Engineer: The target is a DUF1642 domain-containing protein from the Terrabacteria group: MRSKKEKLYTVEIPNPNDKYCMNALKRLPSGKIQLVLLHRSNTRYFKNEEYQLTESEIKQDFEWAWQFAKPVEEK
The starting antibody Fv, numbered sequentially along each chain: VH: QVQLVQSGAEVKKPGASVKVSCKASGYTFTDLIIHWVRQAPGQGLEWMGETDIKFDYITYNEKFKGKATMTRDTSTSTAYMELSSLRSEDTAVYYCTIEHRYILTSRYWGQGTLVTVSS VL: DIVMTQTPLSLSVTPGQPASISCRSSQSVVDSDGYTYLEWYLQKPGQSPKLLIYKVSNRASGVPDRFSGSGSGTDFTLKISRVEAEDVGVYYCFQETYNPLTFGQGTKLEIK

Modelled complex:
């Protein structure tokens, strides 16, 4: 059985009221996608897999945020 | 082709300052986290700090606060580290190295800049 | 600060024989979500360091499969199944989980 590797994206939404903060989409342990606020001093969040989402995960409840999606590669 | 090109070797007297540059090419500069790492002669590697280029946010190793000042210029895709009040103990090779926000295993290093501090 | 302690500090290995380098952290380098950003670097003579292993056990692109990483929590190991002449240099472990980021003191590998 061959494995299937879905393309992953990071969704980061600028905060116009505070240049040191942004909103990001995060997968919760439940599988639900949540919009969270991050201070940019959290410099390693982009390495965490719960911030690396499939297109379908994003578009389920956050299709308006798809315009901010950036593809992520690990290799 | 990704490249980090650092400024050339410097010889300084105690009390002087030096500014090392690191020009990045091959990536969008604002996607980078740039780290500075030093290596004294015959010694190991020591992390000095990082600049998150997108946010111009600098995290210093506390050991180097007041010694190092890290800046960047997005118009020239260049990061800088200035060392002040140089002492002989600051003699080292200084490397820049990068991570990429979206290419998670990307690791490129500059060629290193030897700074020699002697009286 | 998290101190990364490597053992041994130097190794002399006959070509074709295995080598093993230990790295121990003074406290856990596992983040609250269970991720461990433990890396291994090789600095060959006269060169800049080069990534070998990321996230404990993943080989970087172009790294031969004779290199493997393992470990958890505070104890990590780099193994070379068959040492070759090109493997000479200084090996560093590096934790990127918590600030300040810290390297081990290095392990020099030589061919005897």
């Amino acid at each position: 059985m061959r494995s299937k590797k879905e393309k992953l994206y990071t969704v980061e939404i600028p905060n116009p009221n505070d240049k040191y903060c942004m909103n990001a989409l995060k997968r919760l342990p439940s599988g639900k996608i949540q919009l969270v606020l991050l201070h940019r001093s959290n410099t390693r969040y982009f390495k965490n897999e719960e911030y690396q989402l499939t297109e379908s995960e994003i578009k389920q409840d956050f299709e308006w945020a798809w315009q901010f999606a950036k593809p992520v590669e690990e290799k | 082709q990704v490249q980090l090109v650092q400024s050339g070797a410097e010889v300084k007297k105690p009390g002087a300052s030096v500014k090392v540059s690191c020009k990045a090419s091959g990536y969008t500069f604002t996607d980078l986290i740039i780290h500075w790492v030093r290596q004294a002669p015959g010694q190991g590697l020591e992390w000095m700090g990082e600049t998150d280029i997108k946010f111009d946010y600098i995290t210093y190793n506390e050991k180097f606060k007041g010694k190092a000042t890290m800046t960047r210029d997005t118009s020239t895709s260049t990061a800088y580290m200035e060392l002040s009040s140089l002492r002989s103990e600051d003699t080292a090779v200084y490397y820049c190295t990068i991570e990429h926000r979206y290419i998670l295993t990307s690791r490129y290093w500059g060629q290193g800049t030897l700074v020699t501090v002697s009286s | 600060d998290i101190v990364m302690t490597q053992t041994p500090l130097s190794l002399s290995v006959t070509p074709g024989q295995p080598a093993s380098i230990s790295c121990r952290s003074s406290q856990s380098v596992v983040d609250s979500d269970g991720y461990t950003y433990l890396e291994w670097y090789l600095q060959k003579p006269g060169q800049s360091p080069k990534l070998l292993i990321y996230k404990v056990s993943n080989r970087a692109s172009g790294v031969p499969d004779r290199f493997s990483g393992s470990g958890s929590g505070t104890d990590f190991t780099l193994k070379i199944s068959r040492v070759e002449a090109e493997d000479v240099g200084v090996y560093y472990c590096f934790q990127e989980t918590y600030n300040p980021l810290t390297f081990g003191q290095g392990t020099k590998l030589e061919i005897k």

Analyst: However plausible they look, all the structures and binding effects here are predictions, not measurements.

Engineer: I'm worried heavy D52N might wreck binding. Should I be?

Analyst: No, predicted binding stays about the same. In CDR-H2, D52 has no steady partner, and neutral asparagine only grazes target R40 and T43. Nearby packing grows, while light Y35 and Y37 lose hydrogen bonds. The starting design remains our template, the best so far.

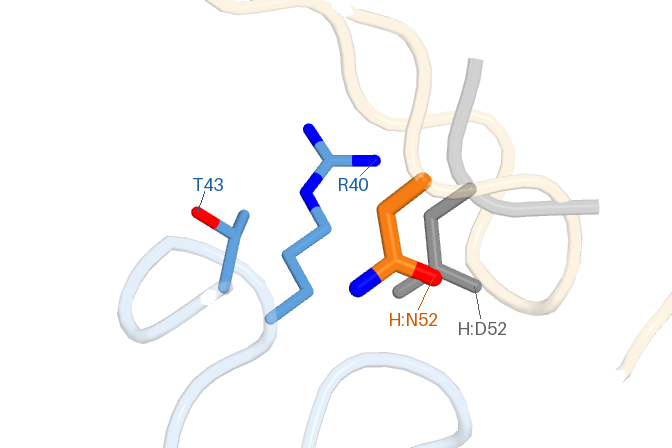
Heavy D52N near target R40 and T43, with the old side chain gray, the new one orange and target residues blue. The close-ups each come from a single predicted structure, whose polar contacts are dashed; only those that persist from model to model count as bonds in the text.

Engineer: What's heavy F55D + light Y54R + light K55L likely to do?

Analyst: Likely diminish binding, and no reliable pose emerges. In CDR-H2, F55 rests against target M22 and R40. Light framework Y54 skims target E74, with which K55 in CDR-L2 forms a salt bridge. Losing the aromatic ring or that charge pair could explain the drop. We keep the template.

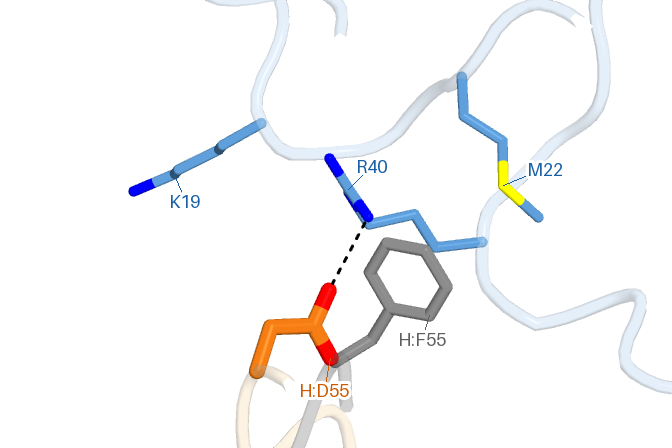
Heavy F55D with target K19, M22 and R40.

Engineer: Is heavy L32S + light D31N + light D33N worth pursuing?

Analyst: No, it is predicted to bind far worse, with no dependable pose. In CDR-H1, L32 has no steady contact. In CDR-L1, D31 brushes target N48 and D33 sits near the like charge of target E50. Such weak or unfavorable contacts don't explain the loss.

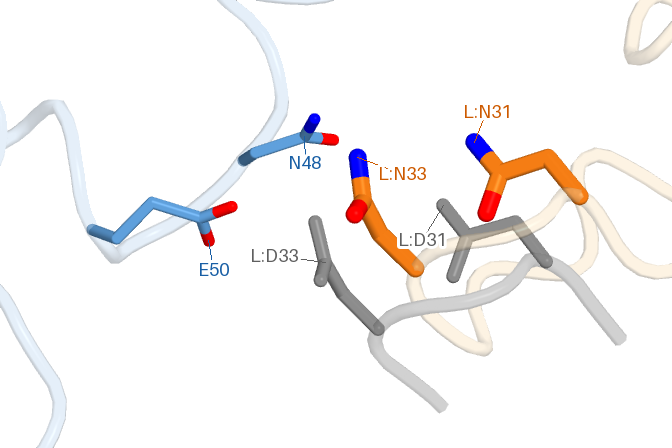
Light D33N and D31N with target N48 and E50.

Engineer: Explain what light D33R does to binding.

Analyst: It leaves predicted binding about unchanged. Arginine replaces the repulsion from target E50 with a salt bridge, and also hydrogen-bonds to target N48. But light Y35 loses contacts and heavy R101 loses its salt bridge to target E12, perhaps cancelling the benefit. The template stands.

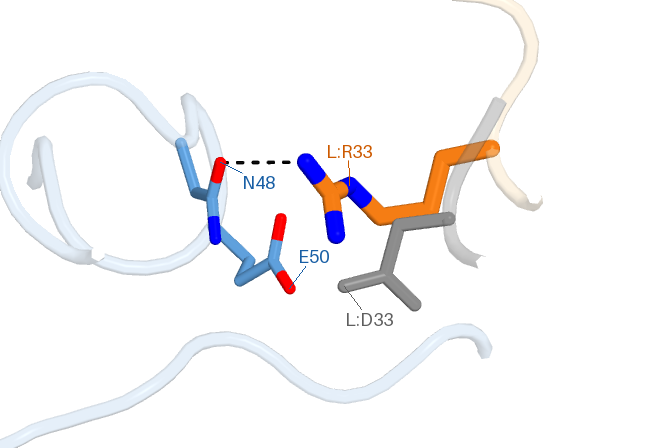
Light D33R with target N48 and E50.

Engineer: How would you characterise the impact of heavy Y57R + light Y35H + light Y37F?

Analyst: The modelled bound state is destabilised, and its geometry is uncertain. In CDR-H2, Y57 lies against target R40 and S41, where arginine could meet repulsion. The CDR-L1 tyrosines hydrogen-bond to the target: Y35 to E50 and the E49 backbone, Y37 to N48 and the K47 backbone. Neither replacement has a hydroxyl, but any of these mutations could be responsible.

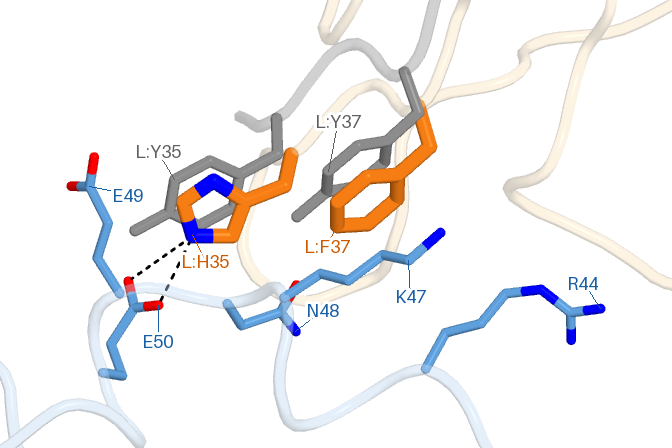
Light Y35H and Y37F with target R44, K47, N48, E49 and E50.

Engineer: Can you tell me whether heavy T105F improves or worsens binding?

Analyst: It greatly improves predicted binding. In CDR-H3, threonine hydrogen-bonds to the backbone of target E74 and K75. Phenylalanine gives that up and lies against target K47 and E74, probably covering the nonpolar stems of their side chains. Target K75 gains a backbone hydrogen bond with heavy L104 and contact with heavy S106. This design becomes the template.

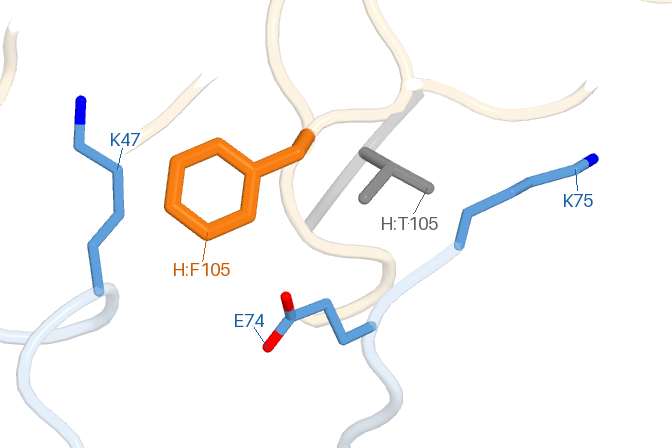
Heavy T105F with target K47, E74 and K75.

Engineer: I'm worried about heavy L104F + light N99L + light L101F. Should I be?

Analyst: Yes, binding is predicted to worsen sharply. At CDR-H3 position 104, phenylalanine keeps leucine's contacts with target F46 and V72 and adds K47 and Q52. In CDR-L3, however, N99L removes a hydrogen bond to target R44, and F101 only grazes that arginine where leucine fitted against it. Light E96 also loses its backbone hydrogen bond to it. A looser hold on R44 may outweigh the extra packing.

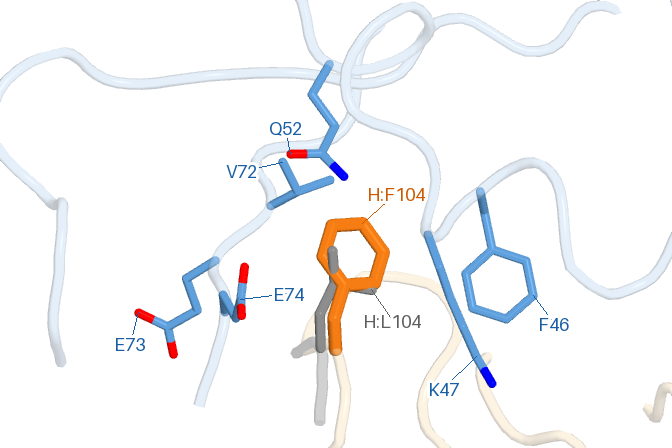
Heavy L104F with target F46, K47, Q52, V72, E73 and E74.

Engineer: What's heavy E99R + heavy L104T + light Y35Q likely to do?

Analyst: Likely diminish binding greatly, with no trustworthy pose. In CDR-H3, E99 forms a salt bridge with target K47, which arginine would tend to repel. Threonine offers target F46 and V72 less nonpolar surface than L104, and Y35Q removes the ring beside target N48 and E50. Their separate costs are unknown.

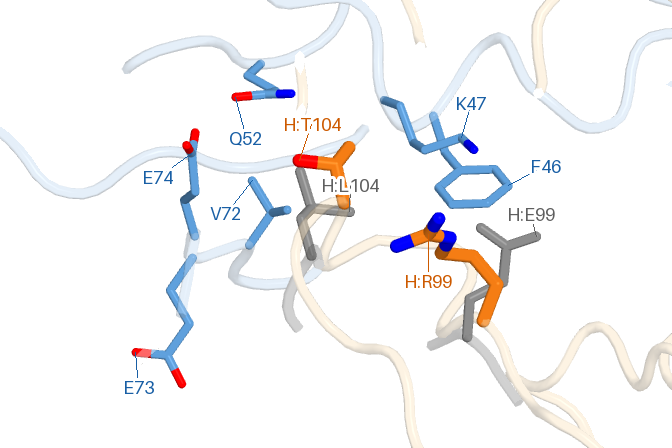
Heavy L104T and E99R laid onto the template's pose, with target F46, K47, Q52, V72, E73 and E74.

Engineer: Is heavy I33F + heavy Y57R + heavy E99W worth pursuing?

Analyst: No, expect far weaker binding; the design has no convincing placement. I33 in CDR-H1 meets target F46, and E99 pairs with target K47. Bulky rings might crowd that patch, and tryptophan cannot keep the salt bridge. Y57R again puts positive charge near target R40, though its own effect remains untested.

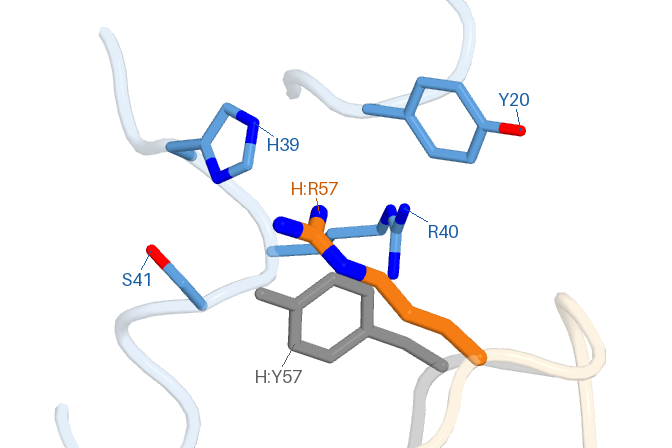
Heavy Y57R laid onto the template's pose, with target Y20, H39, R40 and S41.

Engineer: Explain what heavy E50L does to binding.

Analyst: It leaves computed binding much the same. This CDR-H2 glutamate hydrogen-bonds to target T43 and forms a salt bridge with target R44, whereas leucine just brushes T43. Those polar contacts seem dispensable, possibly because charged groups pay to shed water on binding. The template keeps glutamate.

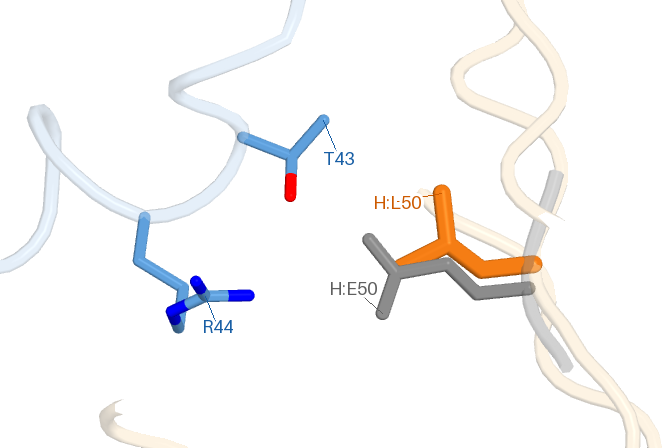
Heavy E50L with target T43 and R44.

Engineer: How would you characterise the impact of light D31N + light Y35I + light L101P?

Analyst: The bound state is predicted to be stabilised. N31, like aspartate, only skims target N48. I35 gives up tyrosine's contacts with target N48 and E50 and lightly touches E49, while P101 preserves contact with target R44. Elsewhere, heavy E99 gains contact with target F46, heavy L104 with target E73, and light D33 with target N48. The loops may seat better, though no single mutation can be credited. All three enter the template.

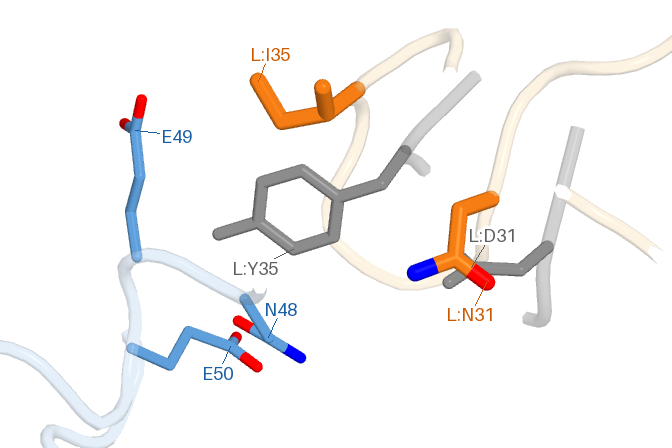
Light Y35I and D31N with target N48, E49 and E50.

Engineer: Can you tell me whether heavy D52L + heavy S106A + light D33N improves or worsens binding?

Analyst: It worsens predicted binding considerably. In this template, D52 forms a salt bridge with target R40, which leucine exchanges for contact with target T43. In CDR-H3, A106 still meets target K75, and light N33 turns a contact with target N48 into a hydrogen bond. The lost bridge is a plausible cause, although D52N was neutral in the starting design, which lacked it.

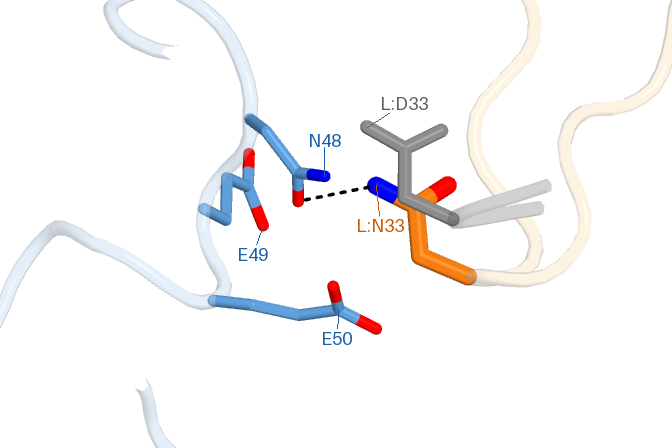
Light D33N with target N48, E49 and E50.

Engineer: I'm worried heavy L104G might wreck binding. Should I be?

Analyst: Yes, binding is predicted to fall steeply, leaving no reliable pose. Leucine nestles among target F46, K47, V72, E73 and E74, while its backbone hydrogen-bonds to that of E73 and K75. Glycine removes the side chain and probably loosens the backbone pairing. This time, one mutation alone accounts for the loss.

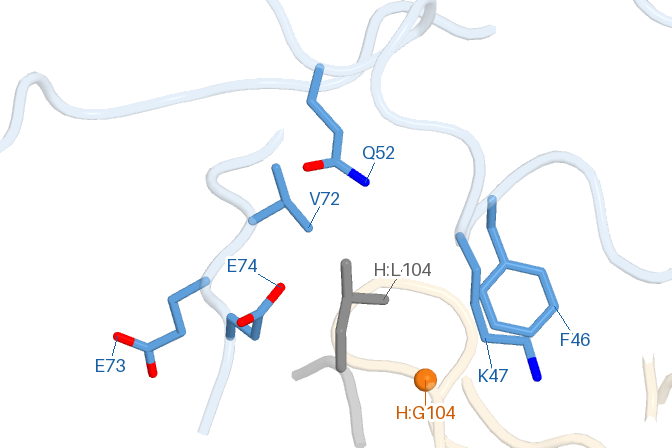
Heavy L104G laid onto the template's pose, with target F46, K47, Q52, V72, E73 and E74.

Engineer: What's heavy H35Y + heavy E99Y + heavy R101H likely to do?

Analyst: Likely diminish binding severely, and the pose is unresolved. H35 in CDR-H1 hardly reaches target R44. In CDR-H3, E99 pairs with target K47, R101 hydrogen-bonds to target Y45, and both touch target F46. Tyrosine cannot supply the charge pair, and the shorter histidine may miss Y45. Every E99 replacement so far accompanies a large predicted drop, but always alongside other mutations.

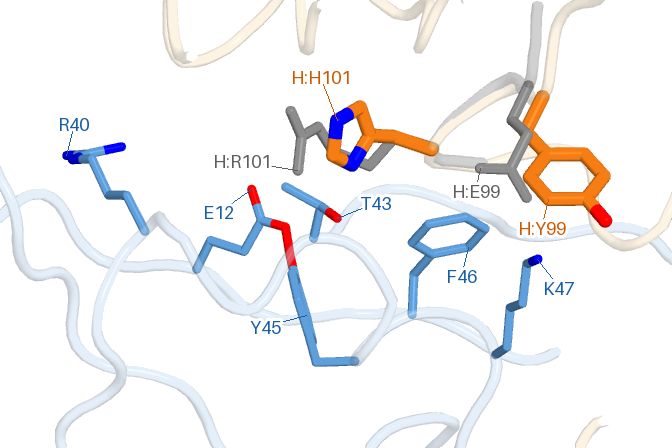
Heavy R101H and E99Y with target E12, R40, T43, Y45, F46 and K47.

Engineer: Is light D33S + light Y54R + light N99K worth pursuing?

Analyst: No, it is predicted to bind far worse. Serine loses contact with target N48. Y54 lies against target E74 and hydrogen-bonds to it; arginine instead forms a salt bridge there and reaches the target's K75 backbone. K99 shifts its hydrogen bond from target R44 to T43, bringing positive charge near R44. Heavy E99 and L104 also lose packing, which the new polar contacts apparently fail to repay.

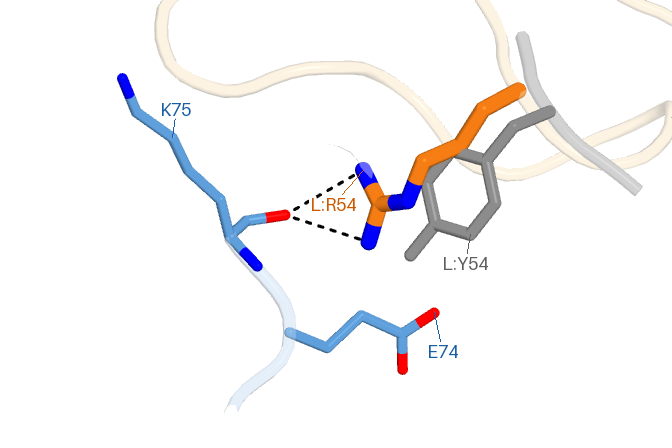
Light Y54R with target E74 and K75.

Engineer: Which design comes out best, and what does this target want?

Analyst: The best carries heavy T105F + light D31N + light Y35I + light L101P, with a confidently modelled interface and predicted binding far above the start: VH: QVQLVQSGAEVKKPGASVKVSCKASGYTFTDLIIHWVRQAPGQGLEWMGETDIKFDYITYNEKFKGKATMTRDTSTSTAYMELSSLRSEDTAVYYCTIEHRYILFSRYWGQGTLVTVSS VL: DIVMTQTPLSLSVTPGQPASISCRSSQSVVNSDGITYLEWYLQKPGQSPKLLIYKVSNRASGVPDRFSGSGSGTDFTLKISRVEAEDVGVYYCFQETYNPPTFGQGTKLEIK

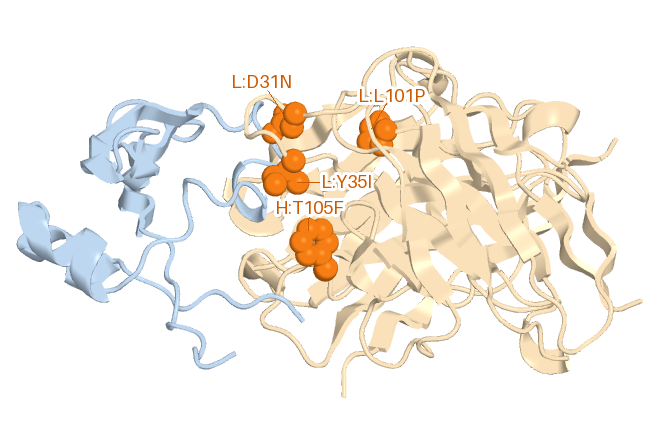
The whole final complex, target pale blue and binder pale orange, with side chains that differ from the start as orange spheres.

Analyst: The clearest preferences in the predictions lie in CDR-H3. They favor a substantial hydrophobic side chain such as leucine at heavy 104, against target F46 and V72, and phenylalanine at heavy 105, against target K47 and E74. The loop's backbone pairs with the target's E73 and K75.

Less certainly, since these positions change only in groups, they favor an acid at heavy 99 for target K47, aromatics at heavy 55 and 57 around target R40, and tyrosine at light 54 with lysine at light 55 for target E74. Around target R44, they favor asparagine at light 99 and a compact nonpolar residue at light 101.

The predictions argue against glycine at heavy 104 and, tentatively, against added positive charge near target R40, R44 or K47. A salt bridge alone promises little: adding one at light 33 or removing one at heavy 50 leaves predicted binding about the same.